Biochemist: The target is an Algoriphagus protein containing a type I restriction enzyme HsdR N-terminal domain, and the design is a 68-residue minibinder.

Target sequence: MTPEEWVRQHWINFLINHHDFPRGLFSLEKGMKYNQLQKRTDLVVFGRDSKPYLLVECKAPAIKIDENTLSQAMVYNTKLNCPNLILSNGLVHVYLEYSIDGGRFVQRKKPPKTP

Starting binder: QNYMDVEDLEGYAQAGLDLLRERPEVLKNKEGRKVLILWYKNWKKRAKAFGSKKLKKIVKKYEKVLNQ

Where does the binder sit?

Structural biologist: Along a helical face of the target bearing Trp6, His10, Trp11, Phe14 and His18, and against the neighbouring loops and strands, including Leu91, His93 and Lys110. The structures and outcomes all come from computation, not experiment.

Biochemist: Each variant is made from the best design so far, our baseline. Do Asp8 to Met and Gly11 to Tyr, in the binder's first helix, push affinity up or down?

Structural biologist: Far down, by prediction. Met8 trades a salt bridge with target Lys110 for packing against Phe14 and Pro111, and Tyr11 also meets target Phe14. Binder Asn2 loses its hydrogen bonds to target His93 and Gln107. The added packing apparently cannot compensate.

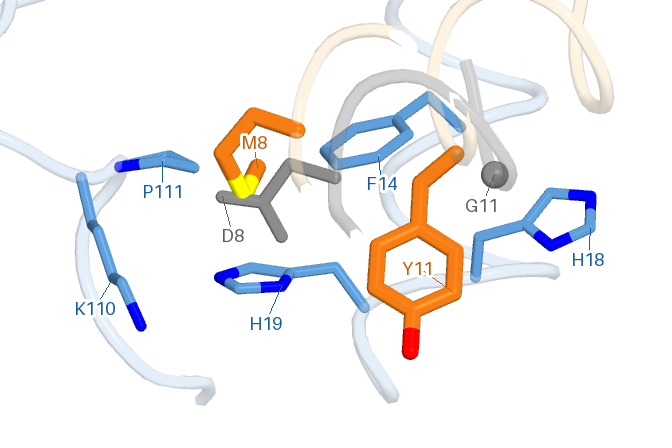
Asp8 to Met and Gly11 to Tyr, old side chains gray and new orange, with target Phe14, His18 and Lys110 in blue. Only one of the repeated predictions is pictured each time, with dashes for its possible hydrogen bonds; the description keeps to bonds found in a majority of the models.

Biochemist: Do Tyr12 to Ser and Ala15 to Asn improve affinity?

Structural biologist: No, predicted affinity drops sharply. In the first helix, Tyr12 nestles among target His10, Trp11, Phe14, Gly90 and His93. Both new residues hydrogen-bond to that His10, but little Ser12 keeps only the Phe14 packing. Losing the ring may be the main cost.

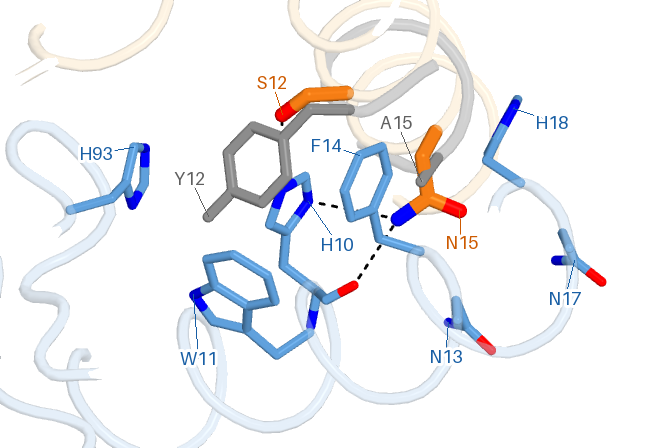
Tyr12 to Ser and Ala15 to Asn, with target His10, Trp11, Asn13 and Phe14.

Biochemist: Would Asp8 to Gly alone bind any differently from the baseline?

Structural biologist: Yes, much more weakly in the model. The salt bridge to target Lys110 disappears, and glycine only grazes Phe14. That suggests the charge pair matters, though glycine may also loosen the helix.

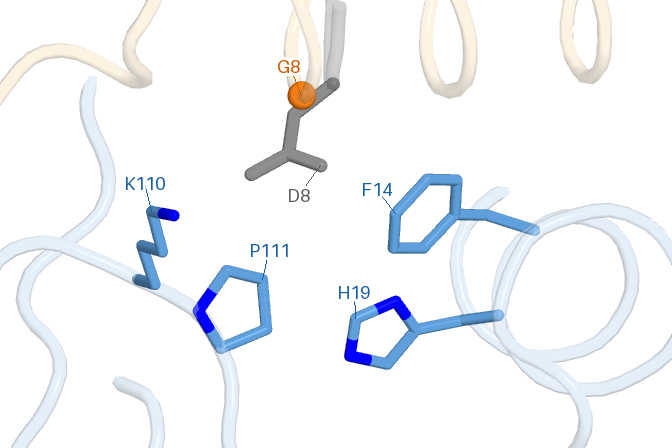
Asp8 to Gly, with target Phe14, His19 and Lys110.

Biochemist: Does the Trp39 to Leu variant, in the third helix, gain or lose affinity?

Structural biologist: It gains a great deal of predicted affinity and becomes the baseline. Tryptophan touches target Trp6, Val7, Gly90 and Leu91 and hydrogen-bonds to the Gly90 backbone; leucine simply rests on Gly90 and Leu91. Meanwhile binder Asp8 reaches target Phe14 and His19, and the backbone of binder Gly11 bonds to target His18. Perhaps the smaller side chain lets the first helix settle better.

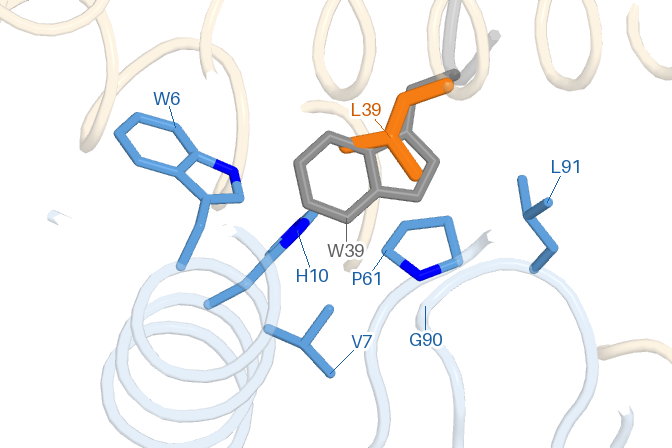
Trp39 to Leu, with target Trp6, Gly90 and Leu91.

Biochemist: With Leu39 in place, which way do Gly16 to Asp and Leu38 to Met move affinity?

Structural biologist: Steeply down, in the prediction. Gly16 meets target His10 through its backbone, whereas Asp16 hydrogen-bonds to Trp6 and His10. Met38 firms up a glancing contact with target Pro61 and Leu91, yet binder Met4 leaves target Trp11 and Phe14. A side chain at 16 may disturb the first helix's seating.

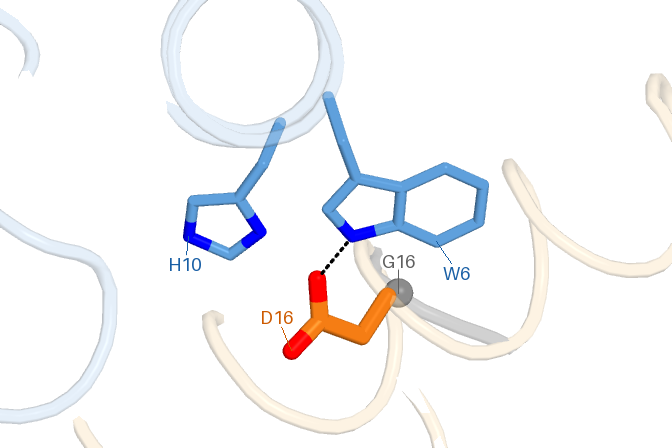
Gly16 to Asp, with target Trp6 and His10.

Biochemist: Is affinity improved by Asp8 to Asn with Leu19 to Thr?

Structural biologist: No, computed affinity falls a long way. Neutral Asn8 keeps the hydrogen bond to target His19, but the salt bridges from binder positions 5 and 8 to target Lys110 both vanish. Further along the helix, Thr19 exchanges leucine's packing on target His10 for a hydrogen bond to Asn13. Either substitution could be responsible.

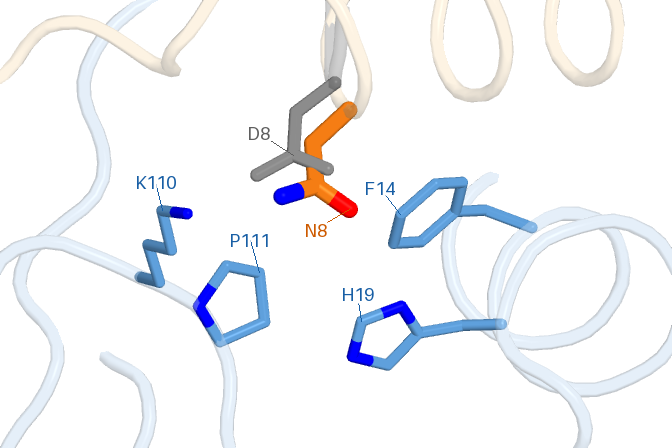
Asp8 to Asn, with target Phe14, His19 and Lys110.

Biochemist: Would Met4 to Lys and Gln14 to Lys change binding?

Structural biologist: Yes, it is predicted to be far weaker. Met4, in the binder's opening loop, lies against target Trp11, Phe14 and His93. Lys4 lies by target Lys110 instead, plausibly because that aromatic patch suits an uncharged chain. Binder position 14 touches target His18 either way.

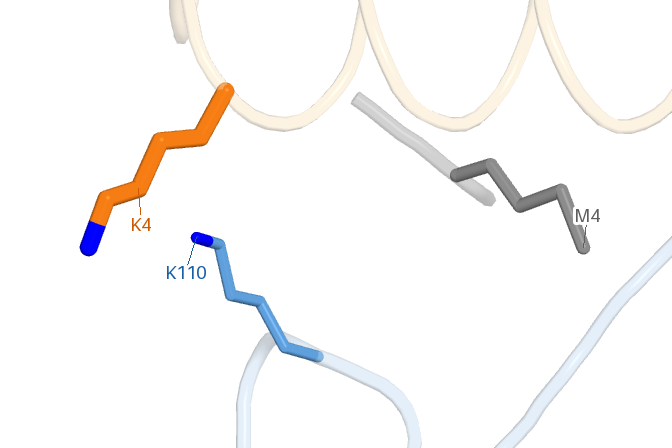
Met4 to Lys beside target Lys110, with the old binder laid onto the new pose.

Biochemist: Is affinity gained or lost with Leu19 to Pro and Leu39 to His?

Structural biologist: Lost heavily, by prediction. Pro19 keeps target Trp6 but gives up His10, and the backbone bonds from binder Tyr12 and Gly16 to that histidine go too, as might follow if proline distorts the helix. The more polar His39 retains target Leu91 but not Gly90.

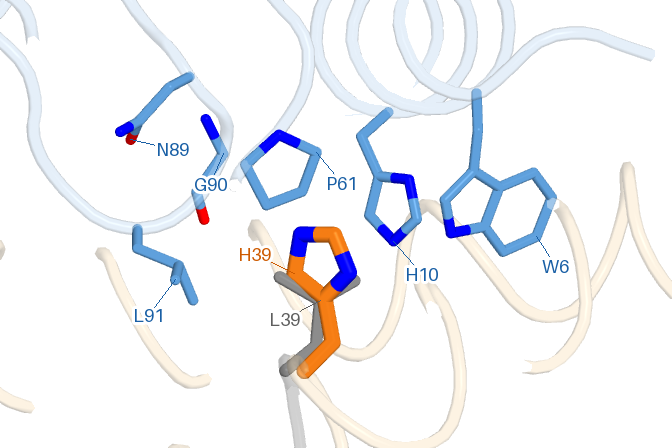
Leu39 to His, with target Gly90 and Leu91.

Biochemist: Do Met4 to Gln and Tyr12 to Gln send affinity up or down?

Structural biologist: Down, in the model. Gln4 leaves methionine's aromatic patch and finds no lasting partner. Gln12 still lies against target Trp11, Phe14 and His93, and hydrogen-bonds to His10 and Tyr95. The binder also shifts position, so the loss is hard to assign.

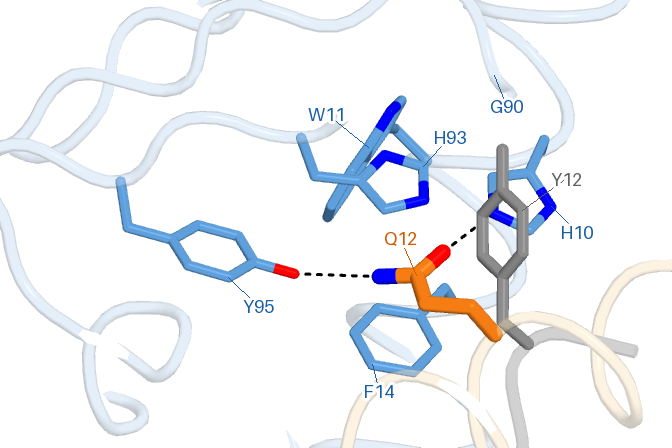
Tyr12 to Gln, with target His10, Trp11, Phe14, His93 and Tyr95.

Biochemist: Do Leu20 to Phe and Leu36 to Tyr raise affinity?

Structural biologist: No, predicted affinity drops greatly. Both leucines touch target Trp6. Phe20 still does, but Tyr36 has no stable contact with the target. The space around that tryptophan may be too tight for added rings.

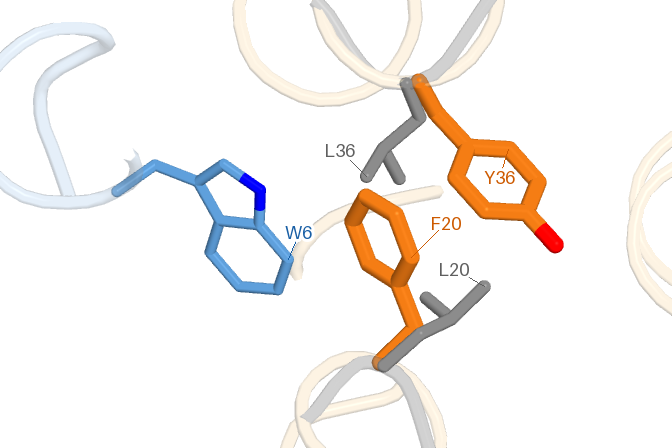
Leu20 to Phe and Leu36 to Tyr, with target Trp6.

Biochemist: Would Tyr12 to Asp alone bind differently?

Structural biologist: Yes, far more weakly, as computed. Aspartate hydrogen-bonds to target His10 but supplies none of tyrosine's packing, and binder Met4 slips off target Trp11 and Phe14. A short, charged group seems poorly suited to this aromatic pocket.

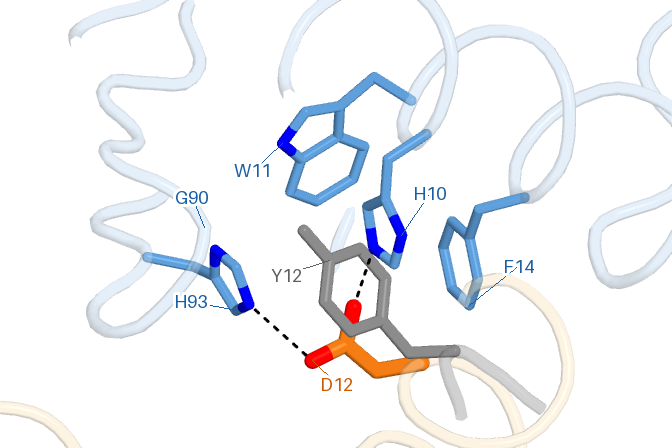
Tyr12 to Asp, with target His10, Trp11, Phe14 and His93.

Biochemist: Does the variant with Leu19 to Arg and Glu31 to Ala gain or lose?

Structural biologist: It loses much predicted affinity. Arg19 hydrogen-bonds to target Gln9 but abandons His10, which also loses its bonds to the binder backbone at 12 and 16. In the third helix, Ala31 gives up glutamate's contact with target Pro3, so both substitutions may contribute.

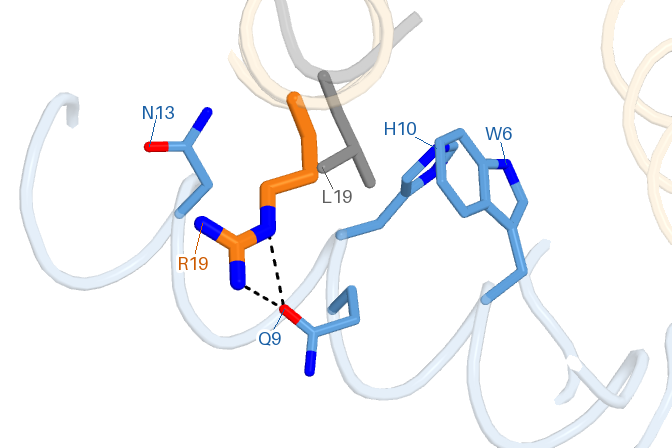
Leu19 to Arg, with target Trp6, Gln9 and His10.

Biochemist: Which way do Gly11 to Asp and Gly32 to Leu push affinity?

Structural biologist: Up, by prediction, and both join the baseline. Asp11 replaces glycine's backbone bond to target His18 with packing against Phe14 and His18. Leu32, in the third helix, reaches the nonpolar target Met1 and Pro3, where glycine has no regular contact. Covering more surface probably helps, though neither substitution can be credited alone.

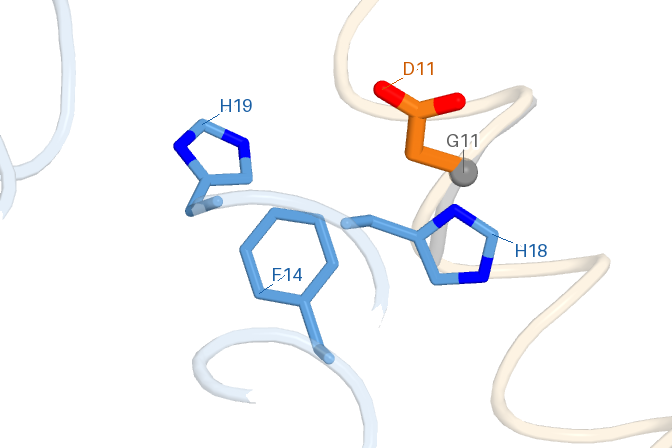
Gly11 to Asp, with target Phe14, His18 and His19.

Biochemist: Do Gln1 to Asn and Leu36 to Gln improve on that baseline?

Structural biologist: No, predicted affinity is about steady, so neither is kept. The binder's first residue only brushes target Gln107 in either form. Gln36 lies against target Trp6 as leucine does, presumably using the nonpolar part of its side chain.

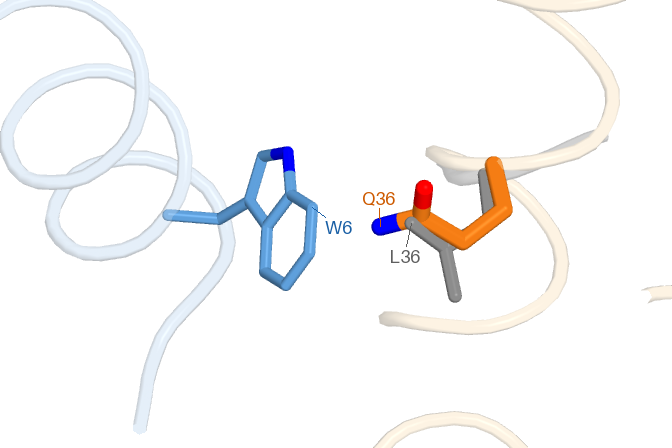
Leu36 to Gln, with target Trp6.

Biochemist: Would Leu36 to Gln with Asn42 to His make any difference?

Structural biologist: Essentially none to modelled binding, and the baseline stands. Gln36 maintains the contact with target Trp6, and His42 takes over asparagine's place against target Leu91, so the third helix keeps the same partners.

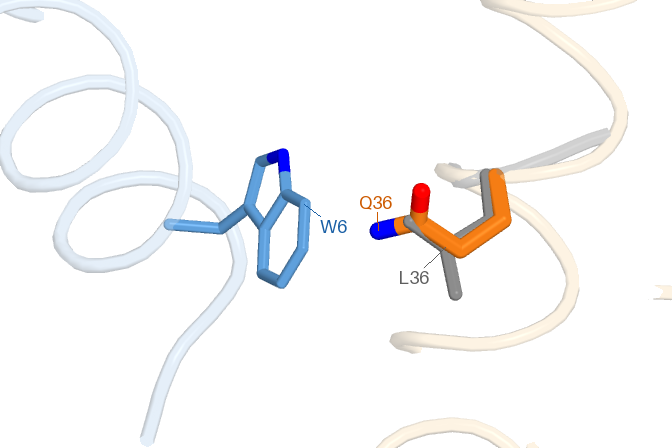
Leu36 to Gln, beside target Trp6.

Biochemist: Do Tyr12 to Phe and Leu36 to Gln gain or lose affinity?

Structural biologist: Neither; predicted affinity is roughly conserved, and the baseline stays. Phe12 loses target Gly90 but keeps His10, Trp11, Phe14 and His93, while Gln36 again meets target Trp6. This suggests that tyrosine's ring matters and its hydroxyl is dispensable.

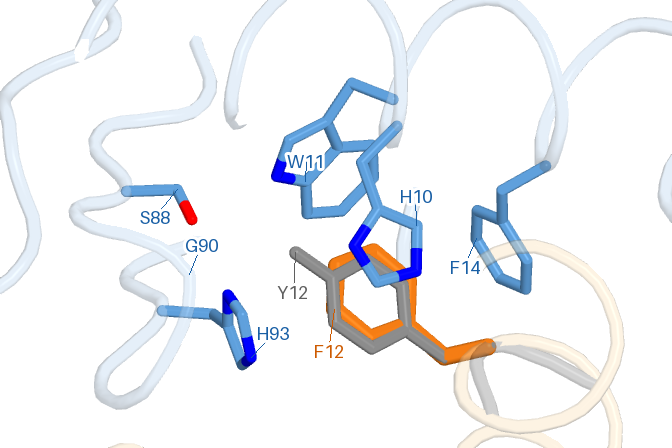
Tyr12 to Phe, with target His10, Trp11, Phe14, Gly90 and His93.

Biochemist: Does Tyr12 to Val move affinity up or down?

Structural biologist: Far down, in the prediction. Valine keeps the backbone bond to target His10 but packs only against Phe14, and binder Asn2 loses its hold on target Val92, His93 and Gln107. Being hydrophobic seems insufficient without the reach of a ring.

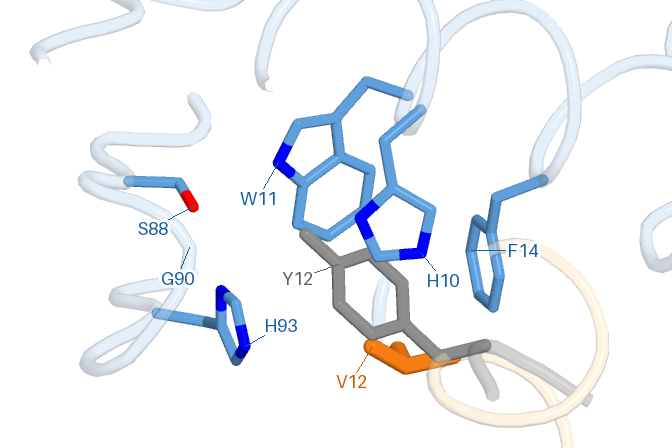
Tyr12 to Val, with target His10, Trp11, Phe14 and His93.

Biochemist: Does Asn42 to His improve affinity by itself?

Structural biologist: No, computed affinity holds about level, and asparagine stays. Either side chain rests on target Leu91, so the ring appears to add little.

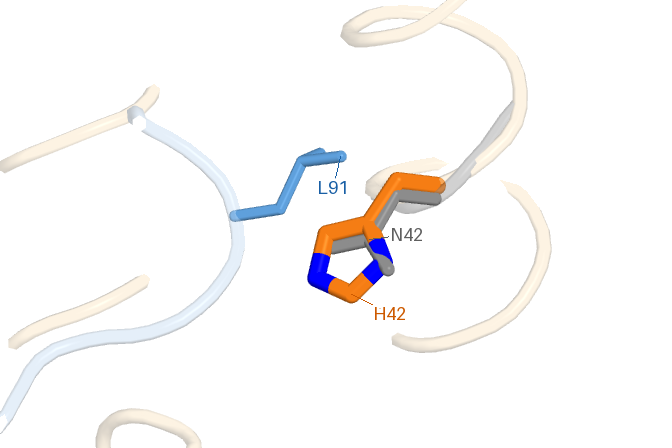
Asn42 to His, with target Leu91.

Biochemist: Would Gly16 to Gln bind any differently from the baseline?

Structural biologist: Yes, it is expected to bind much more weakly. Gln16 keeps the backbone bond to target His10 and adds packing and hydrogen bonds with Trp6 and His10, so the contacts don't explain the loss. Crowding is possible, and would fit the Asp16 variant too.

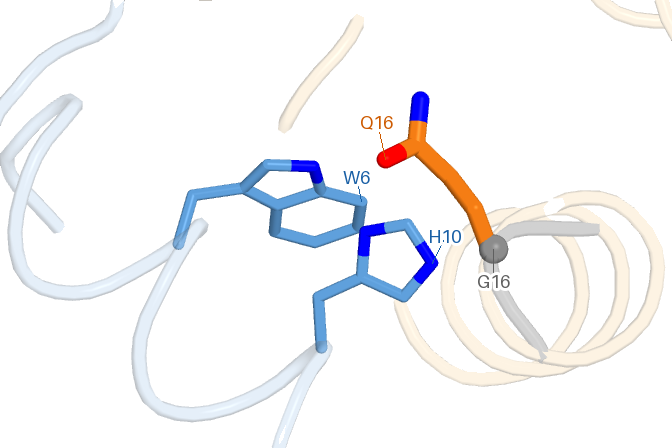
Gly16 to Gln, with target Trp6 and His10.

Biochemist: Which design is best overall?

Structural biologist: The one carrying Trp39 to Leu, Gly11 to Asp and Gly32 to Leu. It is predicted to bind far better than the start, with a confidently modelled interface.

Final binder: QNYMDVEDLEDYAQAGLDLLRERPEVLKNKELRKVLILLYKNWKKRAKAFGSKKLKKIVKKYEKVLNQ

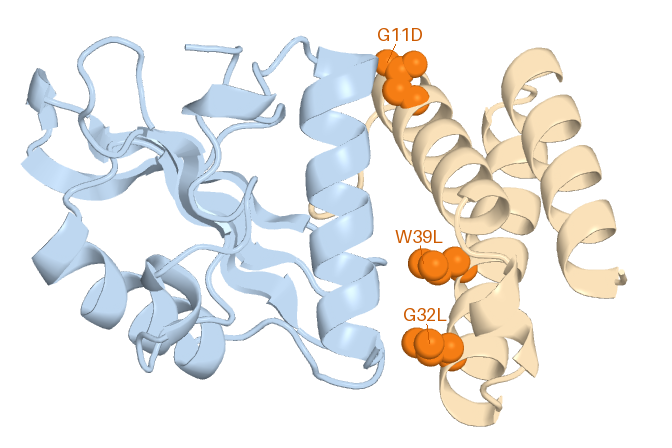
The final complex, target pale blue and binder pale orange, with the substituted binder side chains Asp11, Leu32 and Leu39 as orange spheres.

Biochemist: What does this target want from a binder?

Structural biologist: The predictions favor an aromatic ring, Tyr or Phe, at binder position 12, among target His10, Trp11, Phe14 and His93. They favor Asp8 opposite target Lys110, glycine at 16 beside target His10, and leucine over tryptophan at 39, against target Leu91.

Paired substitutions give less direct support to hydrophobic Met4 on the target's aromatic patch, Leu19 across target Trp6 and His10, and Asp11 with Leu32 to extend the contact. The binder appears to tolerate Asn at 1, Gln at 36 and His at 42.

They argue against short side chains at 12, removing the charge at 8 and enlarging 16, and against adding rings at 20 and 36 together. Extra hydrogen bonds are a poor guide here, since several variants gain them while losing predicted affinity.